The surface of the target covered in this study is a stretch of β-sheet, together with a short helix and the loops beside it. It belongs to a glyoxalase/fosfomycin resistance/dioxygenase domain-containing protein and presents methionines, aromatic rings and several aspartates to the binder, a nanobody (VHH).

The target sequence is: MTTRLNPYLSFRGNAREAMTKYHAVFGGDLDLAPFSMFDMPVDEAEKEWVMHGFLKTAAGHTLMGADVPSSMDLPPNGVVALTGDEPDVVRGWWDALAENGTIEVPLNQAPWGDFFGEVTDEFGIRWMVDFGDPQT

The starting nanobody is: EVQLVESGGGLVQAGGSLRLSCAASGFSFFVIWDGWYRQAPGKQRVVVASINPLGLTLYANSVKGRFTISRDNAKNTVYLQMNSLKPEDTAVYYCARPDYEDGEWKASWGQGTQVTVSS

Structure prediction before any mutation:
């Protein structure tokens, strides 16, 4: 048992698709529980929406996500930052997350020396990357 | 493992109010939807209300506007405020916390507290 900090992403009916994409991007183990598993009081069309999902990534982090039933306001998501000293790994994550997404800040070398970029992926989640110059 | 203990049940006249408490002890890796369920005599246990870690709430149609679920995270306690009680609300009320262990989803359940609403 360990204490952890885990991002928790909110979706409106497409959490299964989003979390499945993140499983392909980050690797690891994915588990999704629908609202019907605990007979949750949601609309019939929402019974198979994701009540709770988690991805234990190959790198050992946990990314959580769920669908918010239509009876509720959708809470805003924050930005998830991906950083590290393995530039090819982080660049690979960027390429996959940017697929069908919207580039907010193009991935380029920033004034502080690192490569930096921001993208909103096809599911509306905002990602930023920051990694060191692979040539220095 | 999480242990759940319900309290606050009793006998009340129709139109009255009760507040149920569910005190949790132990530890859960995934704090997700906590719920109140009820089981009337001879019937299946059904969901009444649920609350997630963000404070979002869901209610069965039969209790909307009359019942309010809330959580006090500092006390690790979930509450059910029951107003405008009706005889059909008579049941054993259980709290439950879903958990994930060893590739399986399961719920931790309390022992139940009896609510009896007389006409």
């Amino acid at each position: 048992m360990t204490t952890r900090l885990n991002p928790y992403l909110s979706f409106r009916g497409n959490a299964r698709e989003a979390m499945t994409k993140y499983h392909a991007v980050f690797g690891g183990d994915l588990d999704l529980a629908p609202f019907s598993m605990f007979d949750m009081p949601v609309d019939e069309a929402e019974k198979e929406w994701v009540m709770h999902g988690f991805l234990k990534t190959a790198a050992g982090h946990t990314l959580m996500g769920a669908d918010v039933p239509s009876s509720m306001d959708l809470p805003p998501n924050g930005v998830v930052a991906l950083t590290g000293d393995e530039p090819d790994v982080v660049r690979g994550w960027w390429d996959a997350l940017a697929e069908n997404g919207t580039i907010e800040v193009p991935l380029n070398q920033a004034p502080w020396g690192d490569f930096f970029g921001e993208v909103t992926d096809e599911f509306g989640i905002r990602w930023m990357v920051d990694f060191g110059d692979p040539q220095t | 493992e999480v242990q759940l203990v319900e309290s606050g049940g009793g006998l009340v006249q129709a139109g009255g109010s009760l507040r149920l408490s569910c005190a949790a002890s132990g530890f859960s890796f995934f704090v997700i939807w906590d719920g109140w369920y009820r089981q009337a005599p001879g019937k299946q246990r059904v969901v009444v209300a649920s609350i997630n870690p963000l404070g979002l709430t869901l209610y069965a149609n039969s209790v909307k506007g009359r019942f309010t679920i809330s959580r006090d995270n500092a006390k690790n306690t979930v509450y059910l405020q029951m107003n405008s009680l009706k005889p059909e609300d008579t049941a054993v009320y259980y709290c439950a916390r879903p958990d994930y262990e060893d590739g399986e989803w399961k719920a931790s359940w309390g022992q139940g507290t009896q609510v009896t609403v007389s006409s």

Numbering is sequential along each chain and follows no antibody scheme. Every structure and outcome below expresses a computational prediction about the interface, and none comes from an experiment. Each round makes one or more replacements in the reference, the best design up to that point. Replacements are always in the binder, and the residues they contact are the target's.

Round 1 applies L54T+T57M+L58W to CDR2. Leu54 and Thr57 only graze target Pro75 and Met72, respectively, whereas Leu58 rests against the loop residues Pro41, Pro69 and Met72. Predicted binding is reduced. The variant cannot be placed reliably, so its contacts are unknown. Tryptophan may be too bulky between these loops, but its effect is not isolated.

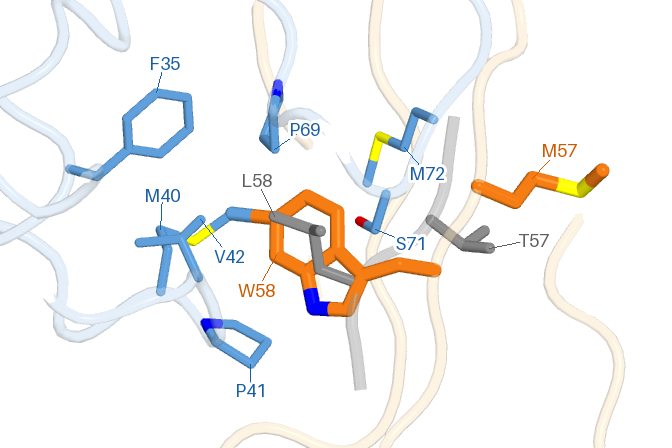
L58W and T57M beside target Pro41, Pro69 and Met72, with old side chains in gray, new ones in orange and target residues in blue. These views use one predicted model apiece and draw its polar contacts as dashes; the text goes by what most predictions agree on, which may be fewer bonds.

Round 2 tests L58V+Y59L+P98W. Next to the loop contacts of Leu58, Tyr59 brushes target Pro41, and in CDR3 Pro98 lies against Phe38 of the target helix. The variant is inferior by the score and has no dependable binding geometry. Lost packing at position 58 and crowding at 98 are both plausible causes.

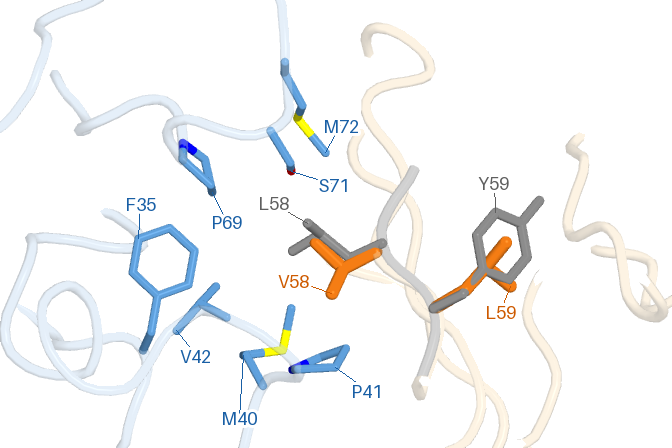
L58V and Y59L, superimposed on the earlier design's pose, near target Pro41, Pro69 and Met72.

In round 3, W105Y replaces a CDR3 tryptophan that hydrogen-bonds to target Asp31 and contacts Ala33, Met37, Phe38, His52 and Phe54. Predicted binding is greatly improved, and the variant becomes the reference. Tyr105 packs against Asp31, Leu32, Ala33, Met37, Phe38 and His52, and forms hydrogen bonds to both the backbone and the side chain of His52. The smaller ring probably brings its hydroxyl to polar partners that the indole could not use. This appears to outweigh the loss of the Asp31 hydrogen bond and of the contacts that Trp105 and binder Phe30 made with target Phe54.

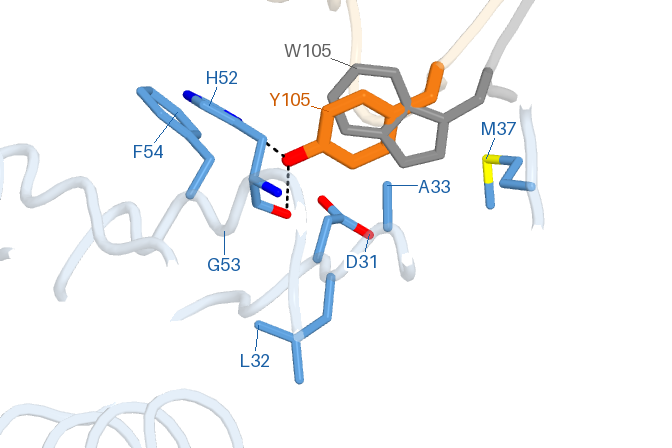
W105Y among target Asp31, Ala33, Met37, His52 and Phe54.

Round 4 combines F27Y+L58W+Y105Q. Phe27 in CDR1 touches target Met1, Leu58 now meets Val42 as well as its earlier partners, and Tyr105 is bonded to His52. By the score, the result is far inferior. No trustworthy complex emerges, although removing the ring at 105 while enlarging residue 58 could disturb two separate patches at once.

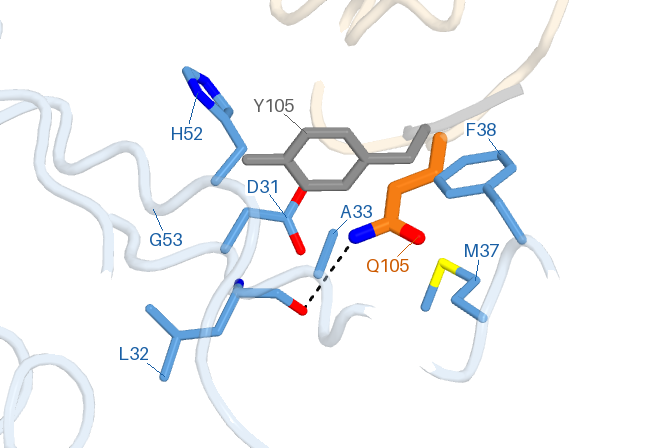
Y105Q with target Asp31, Ala33, Phe38 and His52.

The replacement in round 5, E101D, shortens a CDR3 glutamate that has no persistent partner on the target. Predicted binding is essentially unchanged, and the reference stands. Asp101 likewise finds no partner, which probably explains the indifference, even though binder Trp33 loses its contact with target Phe35.

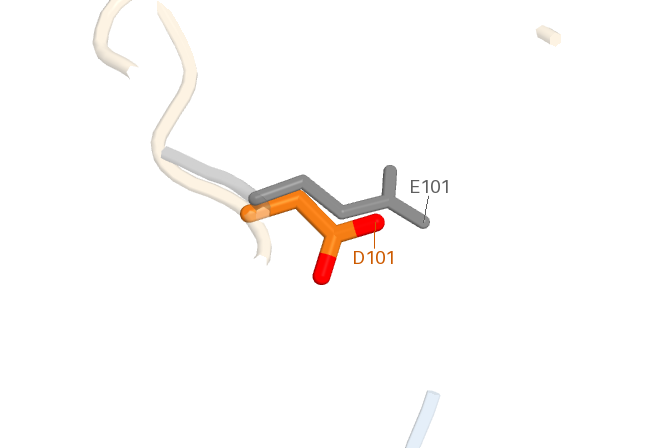
E101D, with no target residue near enough to be drawn.

Round 6 makes Y105F, removing the hydroxyl from the tyrosine that lies between the target's helix and strands and bonds to His52. This leaves predicted binding reduced. Phe105 still touches Asp31, Leu32, Ala33 and His52, but both hydrogen bonds disappear, as do the contacts with Met37 and Phe38. Since only the hydroxyl differs, it likely serves both to bond and to position the ring.

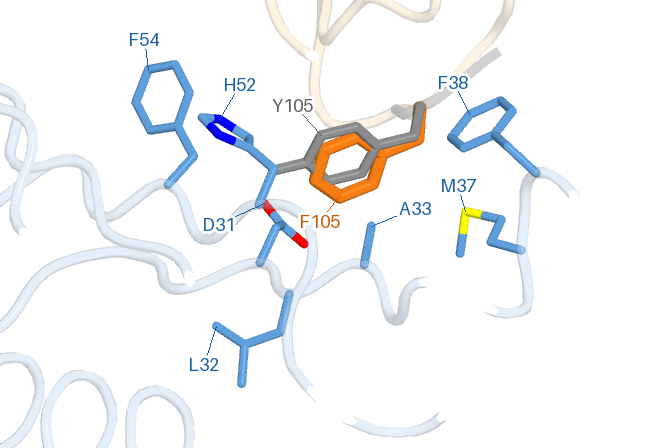
Y105F beside target Asp31, Met37, Phe38 and His52.

In round 7, S50I enlarges a CDR2 serine that sits against target Met40. The design is inferior by the score. Ile50 reaches both Met40 and Pro41, so the contacts alone do not explain the loss, though a branched side chain may fit awkwardly against this loop.

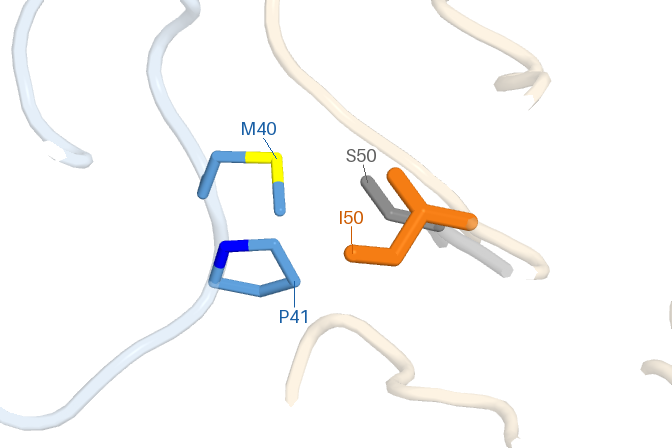
S50I next to target Met40 and Pro41.

Round 8 introduces L58V+Y105F+A107V, altering the leucine among the target loops, the tyrosine at His52 and a CDR3 alanine that touches Phe38. Predicted binding is sharply reduced, and the nanobody's placement becomes uncertain. The loss exceeds that of Y105F alone, which suggests a further cost from one or both valines.

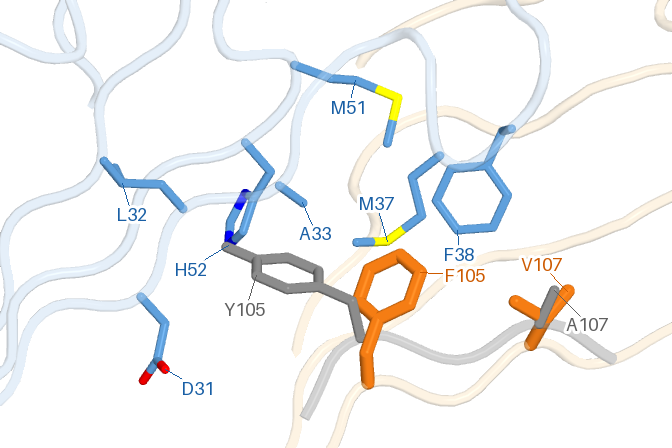
Y105F and A107V near target Phe38, Met51 and His52.

Round 9 examines K106R, at a CDR3 lysine in marginal contact with target Phe38. The variant is about level with the reference by the score and is not retained. Arg106 remains just as peripheral and keeps the positive charge, which may be why it matters little. Binder Leu58 loses its contact with target Pro69 at no evident cost.

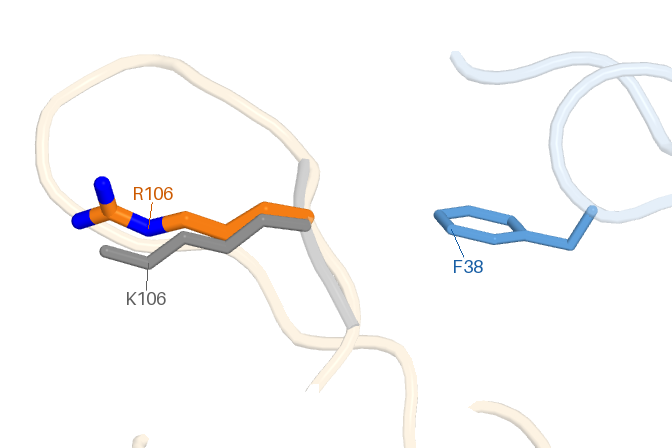
K106R alongside target Phe38.

Round 10 returns to CDR2 with L56Q+T57A+L58F. Leu56 leans on target Met72, Thr57 skims the same residue, and Leu58 contacts Pro41, Val42, Pro69 and Met72. Here predicted binding is reduced. Gln56 keeps Met72 and adds a hydrogen bond to the Asp73 backbone, but Phe58 lacks the Pro69 contact, and binder Tyr105 parts from target Phe38. The new bond may not repay the disturbed packing, although no single replacement can be blamed.

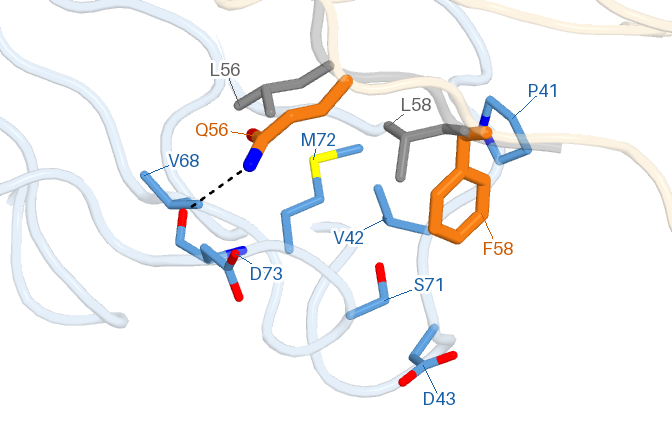
L58F and L56Q among target Pro41, Val42, Met72 and Asp73.

In round 11, G103R gives a side chain to a CDR3 glycine that scarcely reaches target Asp31. The variant is superior by the score and becomes the reference, now carrying W105Y+G103R. Arg103 lies along Asp29 and Asp31 and forms salt bridges with both, while binder Phe27 loses touch with target Met1. Residues two apart on a strand point the same way, so these aspartates offer a shared acidic patch, and pairing it with a long cationic side chain is the likely source of the gain.

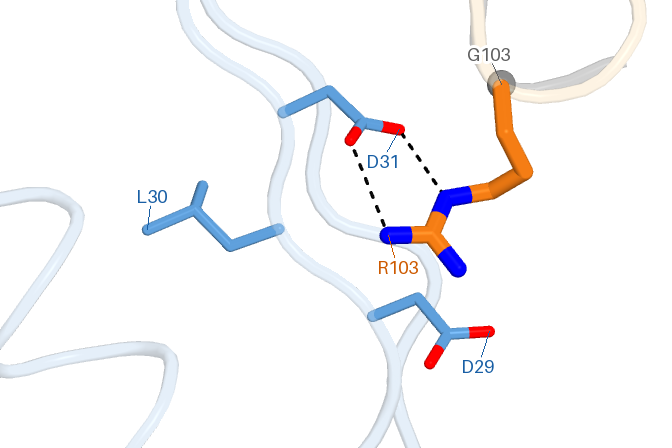
G103R facing target Asp29, Leu30 and Asp31.

Round 12 tests F30Y+E101D+A107R. Phe30 in CDR1 contacts target Met64, Glu101 has no stable partner, and Ala107 touches Phe38. Relative to the reference, predicted binding is reduced. Yet Tyr30 adds a contact with Phe54, Arg107 bonds to the Phe38 backbone and forms a salt bridge with Asp39, and binder Tyr105 picks up target Met37. These gains do not account for the outcome. One possibility is a penalty for placing the Tyr30 hydroxyl in hydrophobic surroundings.

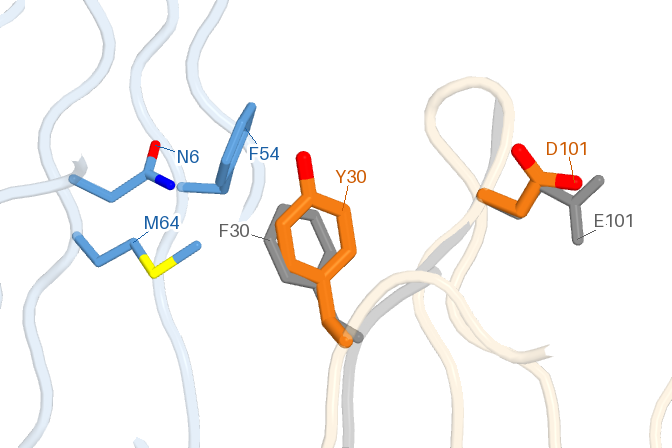
F30Y and E101D, with target Asn6, Phe54 and Met64.

Round 13 applies I32V+E101D+R103G. Ile32 in CDR1 rests on target Met51 and His52, Glu101 is still unengaged, and Arg103 pairs with the two aspartates. The design is markedly inferior by the score. Neither Val32 nor Asp101 holds a lasting contact, and Gly103 only grazes Asp31. As E101D alone is about neutral, the likely causes are the lost salt bridges and the lost packing on the sheet.

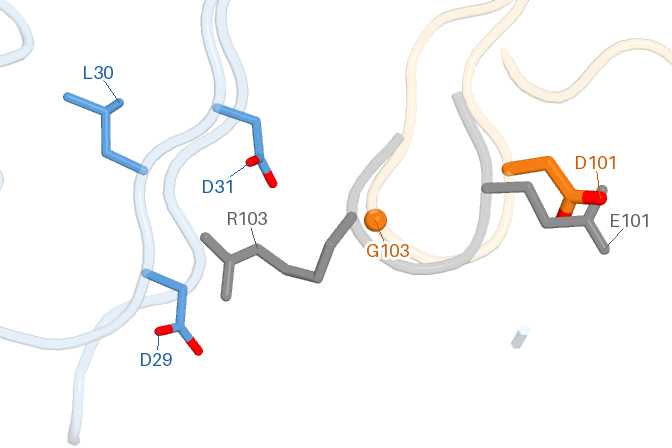
R103G and E101D, with target Asp29, Leu30 and Asp31.

Round 14 applies I32P+P98I+A107R. Ile32 contacts target Met51 and His52, while Pro98 and Ala107 both lie against Phe38. Predicted binding is improved, and all three replacements join W105Y+G103R in the reference. Pro32 keeps both sheet contacts, Ile98 spans Phe38 and Met51, and Arg107 packs against Phe38 and bonds to its backbone. Elsewhere, binder Phe27, Phe29 and Leu56 gain contacts with target Met1, Phe54 and Val68, respectively, while binder Val47 and Ser50 lose target Asp39 and Met40. Fuller hydrophobic packing around Phe38 and Met51 is a reasonable explanation, but the gain belongs to the combination, especially as A107R also appears in the inferior design of round 12.

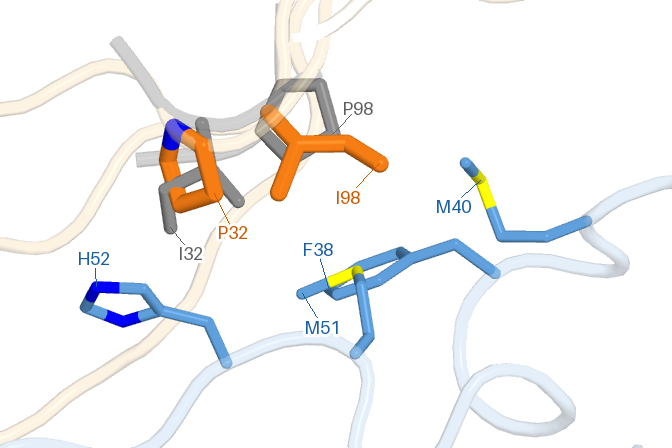
I32P and P98I beside target Phe38, Met40, Met51 and His52.

In round 15, L58D puts a carboxylate in place of the leucine, which in this reference contacts target Phe35, Pro41, Val42, Pro69 and Met72. Predicted binding is greatly reduced. Asp58 exchanges all of that packing for a hydrogen bond to Ser71. The effects spread: binder Pro53 gains target Tyr8, but binder Phe30 loses Tyr8, Pro32 loses His52, and framework Tyr37 loses its bond to the Phe38 backbone. A charge probably cannot settle in this nonpolar patch, and the nanobody seems to shift in response.

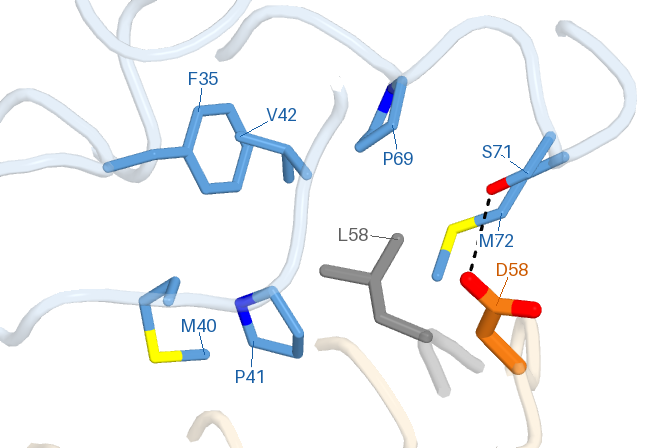
L58D among target Phe35, Pro41, Val42, Pro69, Ser71 and Met72.

Round 16 makes K106Q, neutralizing the lysine at the fringe of target Phe38. Predicted binding is practically unchanged, so the reference is kept. Gln106 makes the same glancing contact, and the similar results for lysine, arginine and glutamine suggest that charge is unimportant here.

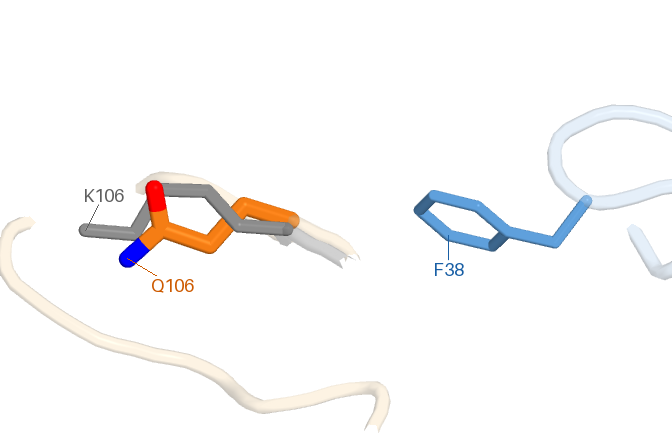
K106Q next to target Phe38.

Round 17 tests Y105D, at the tyrosine that now contacts target Asp31, Ala33, Phe38, Met51 and His52 and retains its hydrogen bonds to His52. By the score, the variant is far inferior. Asp105 still touches Phe38 and bonds to the His52 side chain, but the backbone bond and the other packing are gone. Binder Tyr100 gains target His52, and binder Phe29 loses target Phe54. A polar group without the ring appears insufficient, and repulsion from nearby target Asp31 may add to the cost.

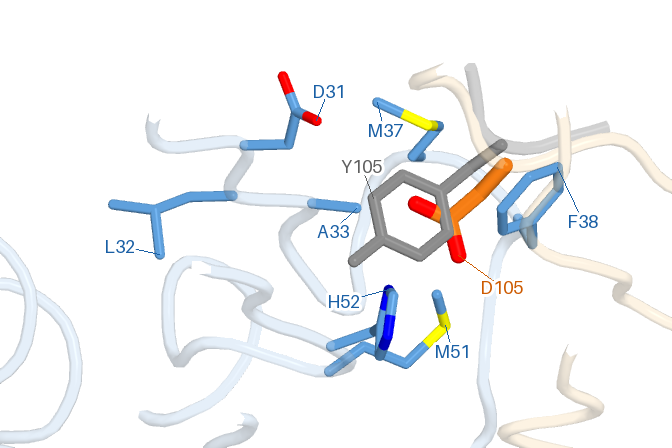
Y105D with target Asp31, Ala33, Phe38, Met51 and His52.

The best design overall is that of round 14, which carries I32P+P98I+G103R+W105Y+A107R. Its predicted binding is greatly improved over the starting nanobody, and its interface is modelled with confidence.

Its sequence is: EVQLVESGGGLVQAGGSLRLSCAASGFSFFVPWDGWYRQAPGKQRVVVASINPLGLTLYANSVKGRFTISRDNAKNTVYLQMNSLKPEDTAVYYCARIDYEDREYKRSWGQGTQVTVSS

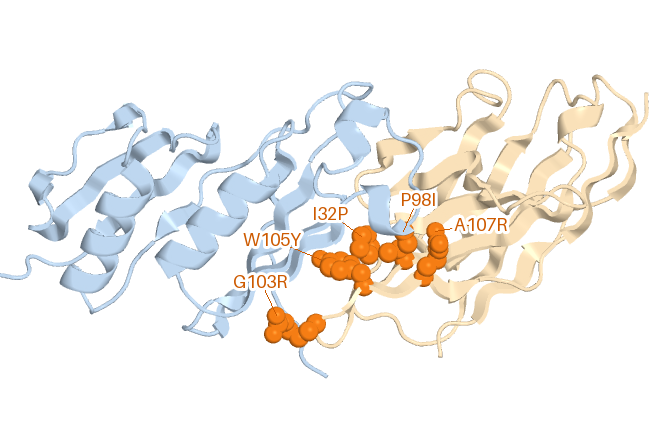
The final complex, with the target in pale blue, the binder in pale orange and the side chains that differ from the start as orange spheres.

Against this target, the predictions most clearly favor three binder residues, each supported by single replacements. Tyrosine at 105 packs between helix and sheet while bonding to target His52, arginine at 103 pairs with Asp29 and Asp31, and leucine at 58 fills the nonpolar patch around Pro41 and Met72. They also favor, as a set, Pro32, Ile98 and Arg107 around target Phe38, Met51 and His52. Binder Trp33, Tyr37 and Tyr100 contribute further contacts, but their importance is untested.

The predictions disfavor removing the hydroxyl or ring at 105 or restoring tryptophan there, placing aspartate at 58, and enlarging Ser50 to isoleucine. Valine and aromatic residues at 58 are also suspect, although they occur only in combinations. Positions 101 and 106 tolerate the polar replacements tried and gain nothing from them. Added contacts alone do not ensure improved predicted binding, which instead tends to follow a close match of each side chain's size and polarity to its patch of the target.